A binder for this site must meet a largely helical surface where acidic and basic side chains crowd around a few small, nonpolar patches. It has to cover those patches without burying charges that lack a partner. The target is a bacterial GAF domain-containing protein, and the binder is an antibody Fv. Nothing here was measured: structures and binding outcomes alike are computed predictions.

Target sequence: MNSAFENKLNGMLYSLLSWDQLAAFWTRLDTDAAWYLYAVGEAVPTQPASSEQVKTFVREIDLLLRRDHDESYCGIVYADDVNQPTFVKIYDPNNLGVSCGSSKVAILPGWVMSQVPPVDLKPLVVPASRKRWWQSLVGAQ

Starting design: VH: EVKLQESGGGLVQPGGSLKLSCATSGFTFSSYNMYWVRQTPEKRLEWVAYISKGGDLTYYPDTVKGRFTISRDNAKNTLYLQMSRLKSEDTAMYYCARANIQYGMDYWGQGTTVTVSS VL: DIVLTQSPSSLSASLGDTITITCHASQNVNNLLSWYQQKPGNIPKLLIYKASSLFTGVPSRFSGSGSGTGFTLTISSLQPEDIATYYCQQEFSFPVTFGGGTKLEIK

Here is the predicted structure of the unmutated complex.
């Protein structure tokens, strides 16, 4: 039996293909809704983030993705609904090449924003550079 | 009743600066994202700036990026647009508009005219 | 930038007519297309959001349709108060862009 989180994660999700689409998408995201902010490989949140934490996360993740995914396109952010999102899956641009080719290994997102409580995705390898980024973000709250 | 009223427009020479204000009432200002939109003398509508309800995200088209700054004071229910290095093509009626996540730009202000002329 | 091309640029019709205005987007905008009415000397007012949904207080003689790149505003049973310029607008991708407008006059 899958959790509600796993049903969303494995369900139909739509890519934001351009950086301009991503920027416009952030304007439609309700930062006052009950969002769980989950960095895969870190502690699974048991409470929704505050509205201030959600706003800070959106600002900082947007900067991080643009810096590290230095391409003319986005394509690493997926949402259940591009108009009124309730679930957002964000791939780490520094962890995309592992899944290339014939591998059966499922690629895990780097971060998830979810209105349903997340479950541990149990990654085998957690990038150390991302742990520091996340700790500085949650410590700043 | 939702009300938005712009002010601060006027005649200015190229290279000059102006600060527009948008006073709001009849809704919880701090709960809404906001836009500035302008209408040129040719009646074209152009988006100018966006600011999130908390002020933490701002976006601009390339035509004004680096010259215009949108800001808000949620305690005063007021939106601002600081315009610098004004050009003749900035001549327009400037509107503030309330951004509703469900509806988009659902209510617009009365507008304030900016004329950039030597 | 997503260019919105409206057709026709101007239109003259009689009271009671049904008219159609089109808006073509240069790229897919899903259903995130709105229509605005600007009466002479007045501010723009939202008519239609999400391609086909009527905003509060808009008469049912207004309707919108389309998705992706092709959109239509239809006004049935034209009334004198429908004299206006009509604009489409997309918010799917920055920059937010507007169509060039369609000026409606009544004979």
């Amino acid at each position: 039996m899958n959790s509600a989180f796993e049903n969303k994660l494995n369900g139909m999700l739509y890519s934001l293909l351009s950086w301009d689409q991503l920027a416009a998408f952030w304007t439609r995201l309700d930062t006052d809704a009950a969002w769980y902010l989950y960095a895969v490989g870190e502690a699974v949140p048991t409470q929704p983030a505050s509205s201030e934490q959600v706003k800070t996360f959106v600002r900082e993740i947007d900067l991080l993705l643009r810096r590290d995914h230095d391409e003319s396109y986005c394509g690493i952010v997926y949402a259940d609904d591009v108009n009124q999102p309730t679930f957002v899956k964000i791939y780490d641009p520094n962890n995309l090449g592992v899944s290339c080719g014939s591998s059966k290994v499922a690629i895990l997102p780097g971060w998830v924003m979810s209105q349903v409580p997340p479950v541990d995705l149990k990654p085998l390898v957690v990038p150390a550079s991302r742990k520091r980024w996340w700790q500085s973000l949650v410590g700043a709250q | 009743e939702v009300k938005l009223q712009e002010s601060g427009g006027g005649l200015v020479q190229p290279g000059g600066s102006l600060k527009l204000s948008c006073a709001t009432s009849g809704f919880t200002f701090s709960s809404y994202n906001m836009y500035w939109v302008r209408q040129t003398p040719e009646k074209r509508l152009e988006w100018v700036a966006y600011i999130s309800k908390g002020g933490d995200l701002t976006y601009y088209p390339d035509t004004v990026k680096g010259r215009f700054t949108i800001s808000r004071d949620n305690a005063k229910n007021t939106l601002y647009l600081q315009m610098s290095r004004l050009k003749s093509e900035d001549t327009a009626m400037y509107y503030c508009a309330r951004a509703n996540i469900q509806y988009g730009m659902d209510y617009w202000g009365q507008g304030t005219t900016v004329t950039v002329s030597s | 930038d997503i260019v919105l091309t409206q057709s026709p640029s101007s239109l003259s019709a009689s009271l009671g007519d049904t008219i159609t205005i089109t808006c073509h987007a240069s790229q897919n905008v899903n259903n995130l297309l709105s229509w605005y009415q600007q009466k002479p000397g007045n501010i723009p007012k939202l008519l239609i959001y999400k391609a086909s949904s009527l905003f509060t207080g808009v008469p049912s003689r207004f309707s919108g349709s389309g998705s992706g790149t092709g959109f239509t505003l239809t006004i049935s049973s034209l009334q004198p108060e429908d004299i206006a310029t009509y604009y489409c607008q997309q918010e799917f991708s920055f920059p937010v862009t507007f169509g060039g407008g369609t000026k409606l006059e009544i004979k």

Numbering runs sequentially along each chain, not by an antibody scheme. Binder residues are marked heavy or light. The running best is initially the starting design.

## Variant 1

Q: Heavy Gly54 grazes target Lys55, heavy Asp56 packs against that lysine, and light Ser93 rests on target Gln21. What does heavy Gly54Tyr + heavy Asp56Tyr + light Ser93Glu do?

A: It scores below the running best and is dropped. Both tyrosines pack on target Lys55, while the glutamate touches target Asp20 and hydrogen-bonds to Gln21. Light Lys50 also gains a hydrogen bond to target Gln84. Placing an acid beside Asp20 and removing one near Lys55 may outweigh these gains.

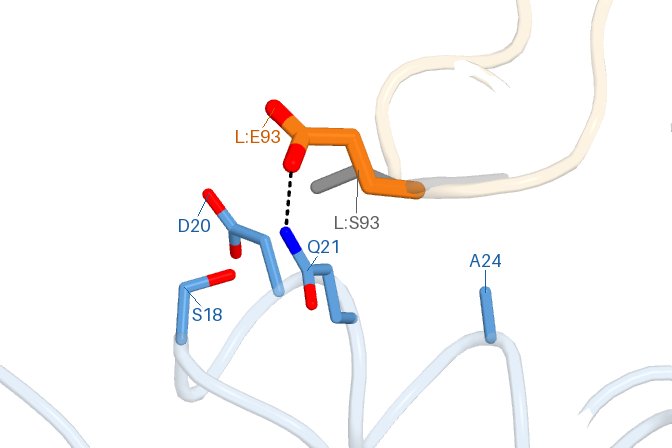
Light Ser93Glu near target Asp20 and Gln21, with the old side chain gray, the new one orange and target residues blue. These views use one predicted model apiece and draw its polar contacts as dashes; the text counts only contacts that most of the models share.

## Variant 2

Q: Heavy Asp56 touches target Lys55, heavy Ile101 lies against target Arg28 and Asp30, and the backbone of light Glu91 hydrogen-bonds to that arginine. How does heavy Asp56Ser + heavy Ile101Pro + light Glu91Asp fare?

A: It is expected to be a weaker binder and is not kept. The backbone bond survives, but serine and proline only skim the target. Lost packing is a plausible cause.

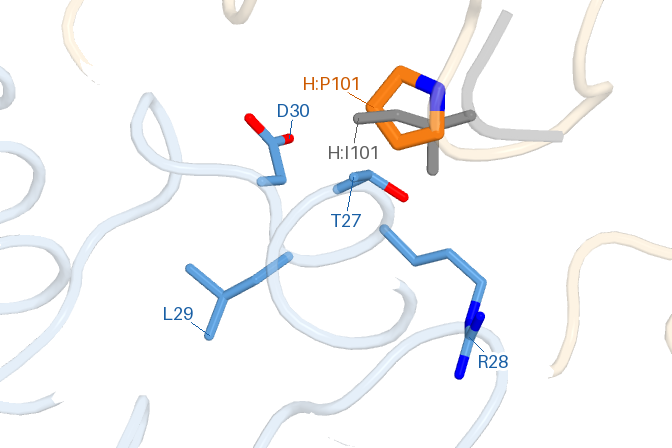
Heavy Ile101Pro with target Thr27, Arg28, Leu29 and Asp30.

## Variant 3

Q: Heavy Tyr50 covers target Thr27, light Leu32 packs on target Arg28 and Asn83, and light Glu91 makes its backbone bond to Arg28. What follows from heavy Tyr50Ser + light Leu32Gln + light Glu91Gln?

A: The variant scores far below the running best and is discarded. No reliable binding pose emerges. Trading two packing side chains for polar ones could be responsible, as could losing a negative charge near the arginine.

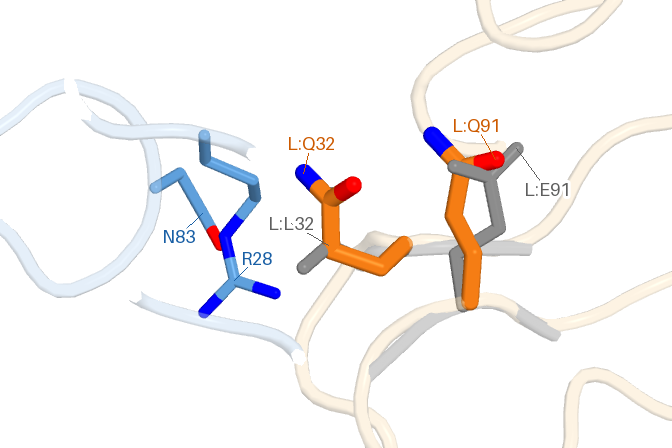
Light Leu32Gln and light Glu91Gln with target Arg28 and Asn83.

## Variant 4

Q: Heavy Tyr50 and Tyr59 both touch target Thr27, with Tyr59 also on target Ala23, while heavy Gly54 brushes target Lys55. What about heavy Tyr50Met + heavy Gly54Glu + heavy Tyr59Val?

A: It scores about level with the running best, which stays. Methionine still covers target Thr27, and glutamate forms a salt bridge with target Lys55, but valine makes no consistent contact. Gains and losses may cancel.

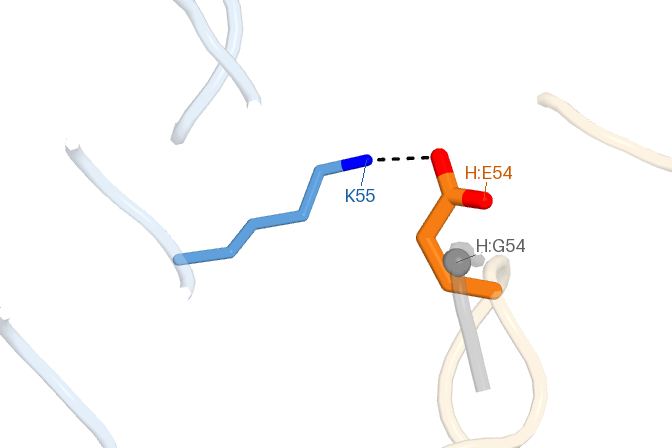
Heavy Gly54Glu beside target Lys55.

## Variant 5

Q: Heavy Tyr59 lies on target Ala23 and Thr27. What does heavy Tyr59Trp do alone?

A: This variant is expected to be a stronger binder and becomes the running best. Tryptophan keeps both contacts and adds target Trp26. Its larger ring system probably covers more of the helix's nonpolar face, and here the effect belongs to one mutation.

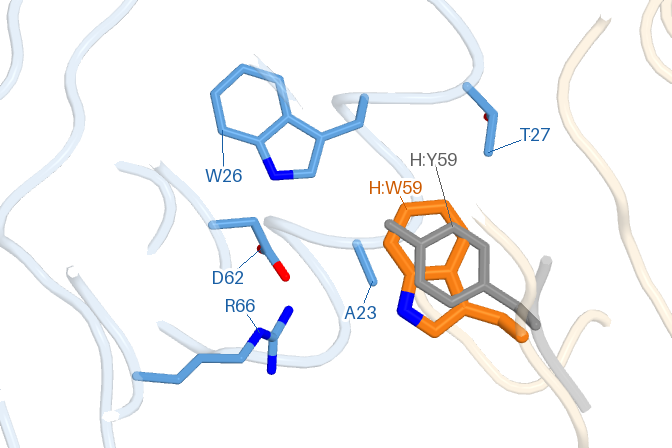
Heavy Tyr59Trp with target Ala23, Trp26, Thr27, Asp62 and Arg66.

## Variant 6

Q: Heavy Lys53 forms a salt bridge with target Asp32, and light Leu32 touches target Arg28 and Asn83. Light Phe94 packs on target Ala23, Ala24 and Thr27, and makes a backbone-to-backbone hydrogen bond with Asp20. How does heavy Lys53Tyr + light Leu32Val + light Phe94Tyr compare?

A: It is expected to be a much weaker binder and is set aside. The complex cannot be placed with confidence. Tyrosine cannot reproduce the salt bridge and valine has less reach than leucine, but the three effects cannot be separated.

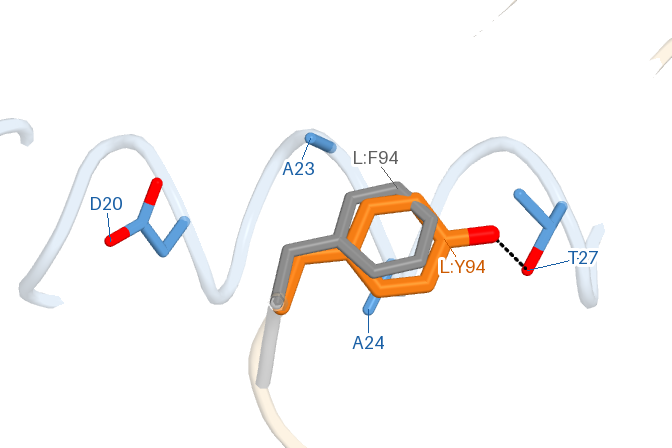
Light Phe94Tyr with target Asp20, Ala23, Ala24 and Thr27.

## Variant 7

Q: Light Ser93 sits against target Gln21. What happens with light Ser93Tyr alone?

A: It scores far below the running best and is dropped. This one mutation leaves no dependable pose. A large ring may not fit so close to the target helix, although no modelled contact confirms a clash.

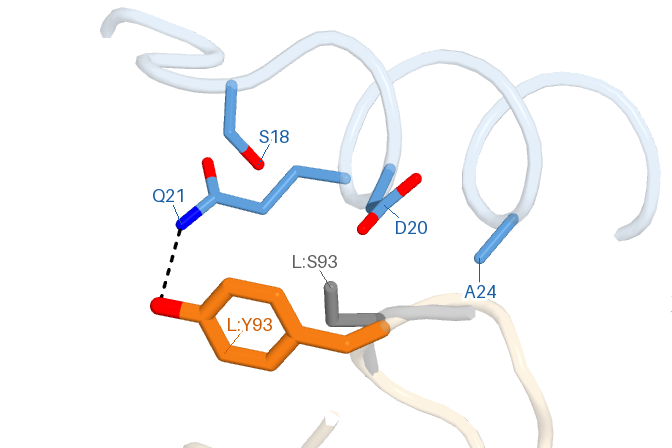
Light Ser93Tyr with target Ser18, Asp20, Gln21 and Ala24.

## Variant 8

Q: Heavy Gly54 skims target Lys55, heavy Ile101 packs on target Arg28 and Asp30, and light Asn30 grazes target Val82 and Asn83. Where does heavy Gly54Leu + heavy Ile101Thr + light Asn30Gly land?

A: It scores well below the running best, a large drop, and is not kept. Its pose is uncertain. Threonine offers less nonpolar surface than isoleucine, and removing or adding glycine could alter the loops.

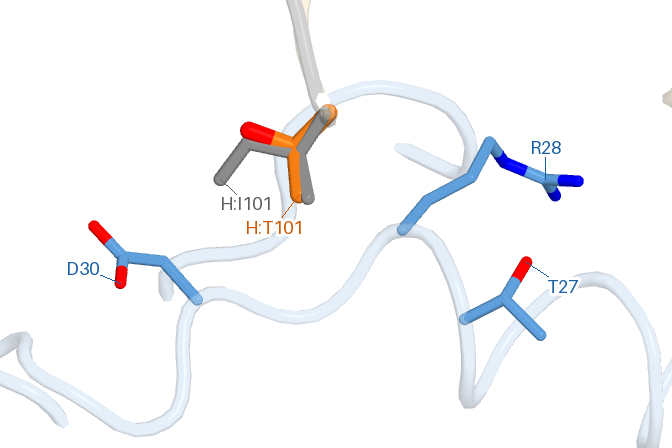
Heavy Ile101Thr with target Thr27, Arg28 and Asp30.

## Variant 9

Q: Light Asn30 lightly touches target Val82 and Asn83. The backbones of light Glu91 and Phe94 bond to target Arg28 and Asp20 respectively, and the phenyl ring covers target Ala23, Ala24 and Thr27. What does light Asn30Asp + light Glu91Asp + light Phe94His do?

A: It scores above the running best, and all three mutations carry forward. Both backbone bonds persist, and light Asp30 remains peripheral. Histidine packs on target Asp20, Ala23 and Ala24, leaving Thr27. A more polar ring may suit the neighbouring aspartate, but these small contact changes do not clearly explain the gain.

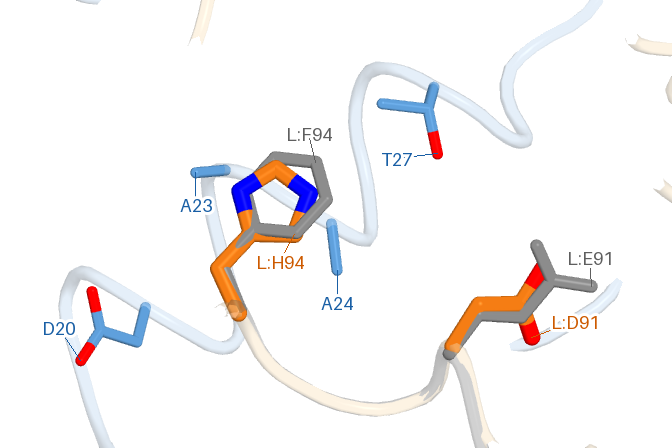
Light Phe94His and light Glu91Asp with target Asp20, Ala23, Ala24 and Thr27.

## Variant 10

Q: Heavy Tyr50 rests on target Thr27, heavy Asp56 now forms a salt bridge with target Arg59, and heavy Ile101 touches target Arg28 and Asp30. What comes of heavy Tyr50Asn + heavy Asp56Ser + heavy Ile101Phe?

A: A much weaker binder is expected, so the running best stands. No trustworthy pose is found. The variant removes an ion pair, shrinks one packing residue and enlarges another, any of which could matter.

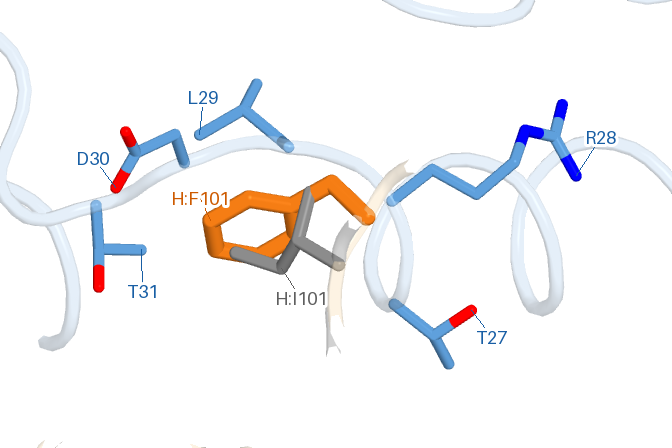
Heavy Ile101Phe with target Thr27, Arg28, Asp30 and Thr31.

## Variant 11

Q: In the starting design, light Asn31 hydrogen-bonds to target Asn83, and it still does. Light Leu32 packs on target Arg28 and Asn83, and light Ser93 on target Gln21. How does light Asn31Ser + light Leu32Tyr + light Ser93Trp fare?

A: The variant scores far below the running best and is discarded. Its placement is unreliable. Tryptophan at light 93 is a reasonable suspect, given what tyrosine does there alone, though the other mutations may contribute.

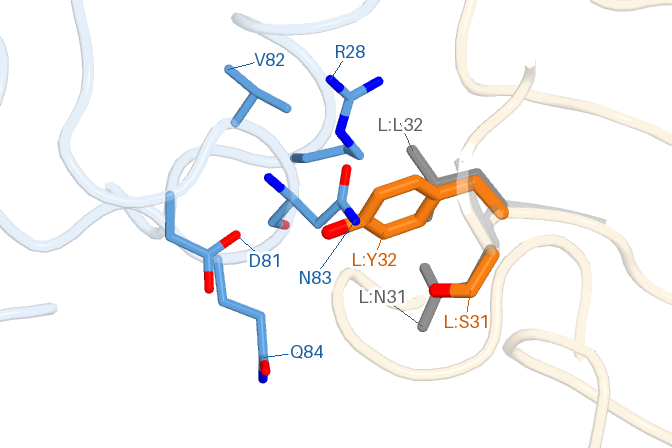
Light Leu32Tyr and light Asn31Ser, laid onto the earlier design's pose, with target Arg28, Val82, Asn83 and Gln84.

## Variant 12

Q: Heavy Asn33 now only brushes target Thr27, heavy Gly55 has no regular contact, and heavy Asp56 pairs with target Arg59. What does heavy Asn33Gln + heavy Gly55Ser + heavy Asp56Glu do?

A: It is expected to be a stronger binder and becomes the running best. Glutamine hydrogen-bonds to the backbone of target Thr27, while serine still makes no lasting contact. Glutamate packs on target Lys55 and Arg59, without the salt bridge. Heavy Leu57 loses its contact with target Arg59, and heavy Gln102 its hydrogen bond to target Gln84. The extra reach of glutamine and glutamate may more than compensate, though neither is tested alone.

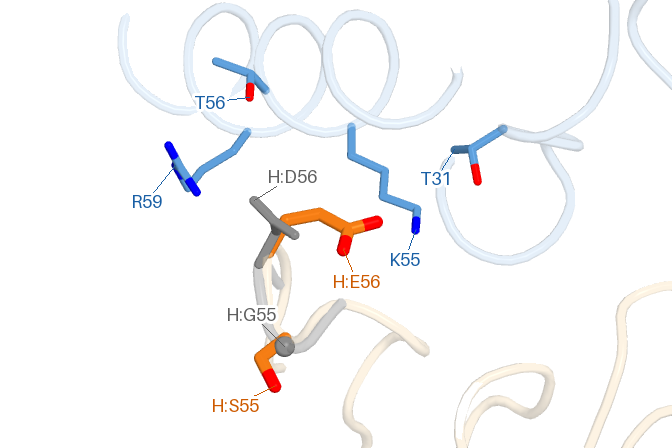
Heavy Asp56Glu and heavy Gly55Ser with target Thr31, Lys55, Thr56 and Arg59.

## Variant 13

Q: Heavy Glu56 spans target Lys55 and Arg59, heavy Ile101 lies on target Arg28 and Asp30, and light His94 contacts target Asp20, Ala23 and Ala24. What about heavy Glu56Ser + heavy Ile101Pro + light His94Leu?

A: It scores far below the running best and is dropped. Leucine keeps histidine's contacts, proline adds target Leu29, and light Lys50 gains contacts with target Asn83 and Gln84. However, serine loses target Lys55, and heavy Trp59 loses a contact with target Asp62. Removing the acid near two basic residues may hurt, but the contacts hardly explain so large a drop.

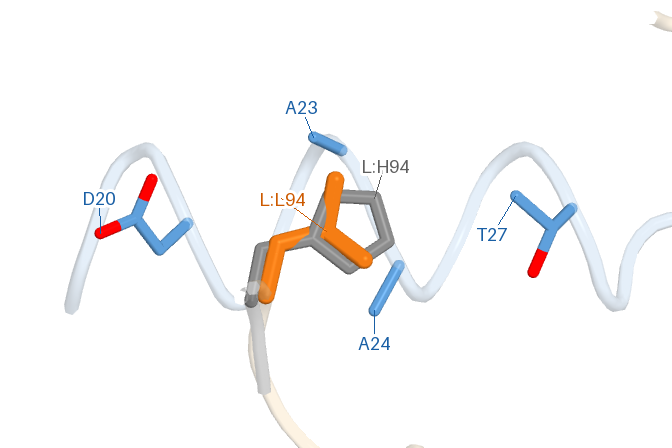
Light His94Leu with target Asp20, Ala23, Ala24 and Thr27.

## Variant 14

Q: Light Leu32 packs on target Arg28 and Asn83, light Lys50 skims target Gln84, and light Ser93 touches target Gln21. How does light Leu32Tyr + light Lys50Asn + light Ser93Asn compare?

A: It is expected to be a far weaker binder and is not kept. Tyrosine retains leucine's contacts, adds target Val82, and hydrogen-bonds to the backbones of Val82 and Asn83. Light Asn50 grazes target Asn83, and light Asn93 stays on target Gln21. These contacts do not account for the loss, a reminder that additional bonds need not improve a design.

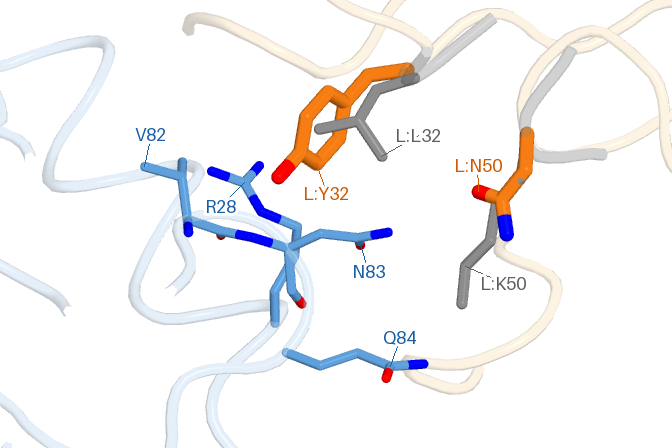
Light Leu32Tyr and light Lys50Asn with target Arg28, Val82, Asn83 and Gln84.

## Variant 15

Q: Light Leu32 sits against target Arg28 and Asn83. What does light Leu32Ile do alone?

A: It scores about the same as the running best, so leucine stays. Isoleucine touches the same two residues, suggesting that either branching pattern works at this size.

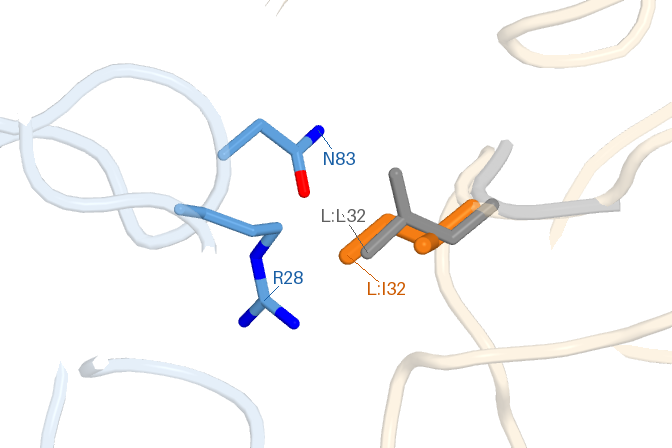
Light Leu32Ile with target Arg28 and Asn83.

## What the predictions favor

The overall best is variant 12, which scores far above the starting design and has a confidently predicted interface. It carries heavy Asn33Gln + Gly55Ser + Asp56Glu + Tyr59Trp and light Asn30Asp + Glu91Asp + Phe94His.

Final design: VH: EVKLQESGGGLVQPGGSLKLSCATSGFTFSSYQMYWVRQTPEKRLEWVAYISKGSELTWYPDTVKGRFTISRDNAKNTLYLQMSRLKSEDTAMYYCARANIQYGMDYWGQGTTVTVSS VL: DIVLTQSPSSLSASLGDTITITCHASQNVDNLLSWYQQKPGNIPKLLIYKASSLFTGVPSRFSGSGSGTGFTLTISSLQPEDIATYYCQQDFSHPVTFGGGTKLEIK

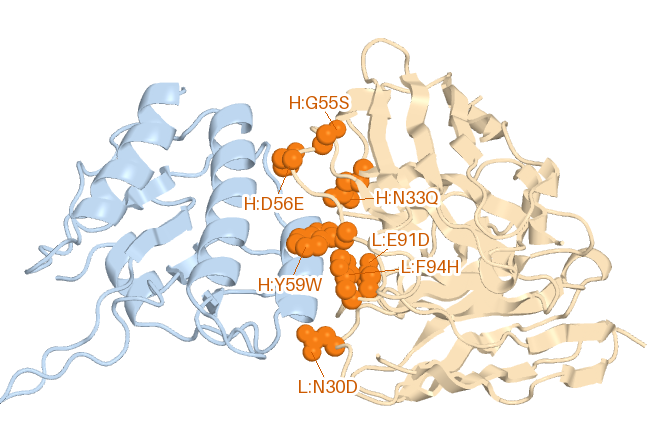
The whole final complex, with the target pale blue, the binder pale orange and side chains that differ from the start as orange spheres.

The predictions favor broad coverage of the target helix running from Asp20 to Arg28. Tryptophan at heavy 59 is the only gain traced to a single mutation, and in the final model it contacts target Ala23, Asp62 and Arg66. Heavy Tyr50 covers target Thr27, and heavy Leu57 packs on target Trp26 and Val58. On the light chain, Phe92 and Ser93 meet target Gln21, and His94 lies over target Ala23 and Ala24. Medium-sized aliphatic residues, heavy Ile101 and leucine or isoleucine at light 32, flank target Arg28.

Around this packing, the favored design matches charges, with heavy Lys53 against target Asp32 and heavy Glu56 beside target Lys55 and Arg59. Heavy Gln33 hydrogen-bonds to the backbone of target Thr27, while the backbones of light Asp91 and His94 bond to target Arg28 and Asp20.

The clearest thing to avoid is a bulky ring at light 93, where the predictions favor keeping serine. They also lean against small polar residues at heavy 50, losing the charge at heavy 53 or 56, replacing heavy Ile101, and tyrosine at light 32. These further cautions come from combined mutations and are less certain.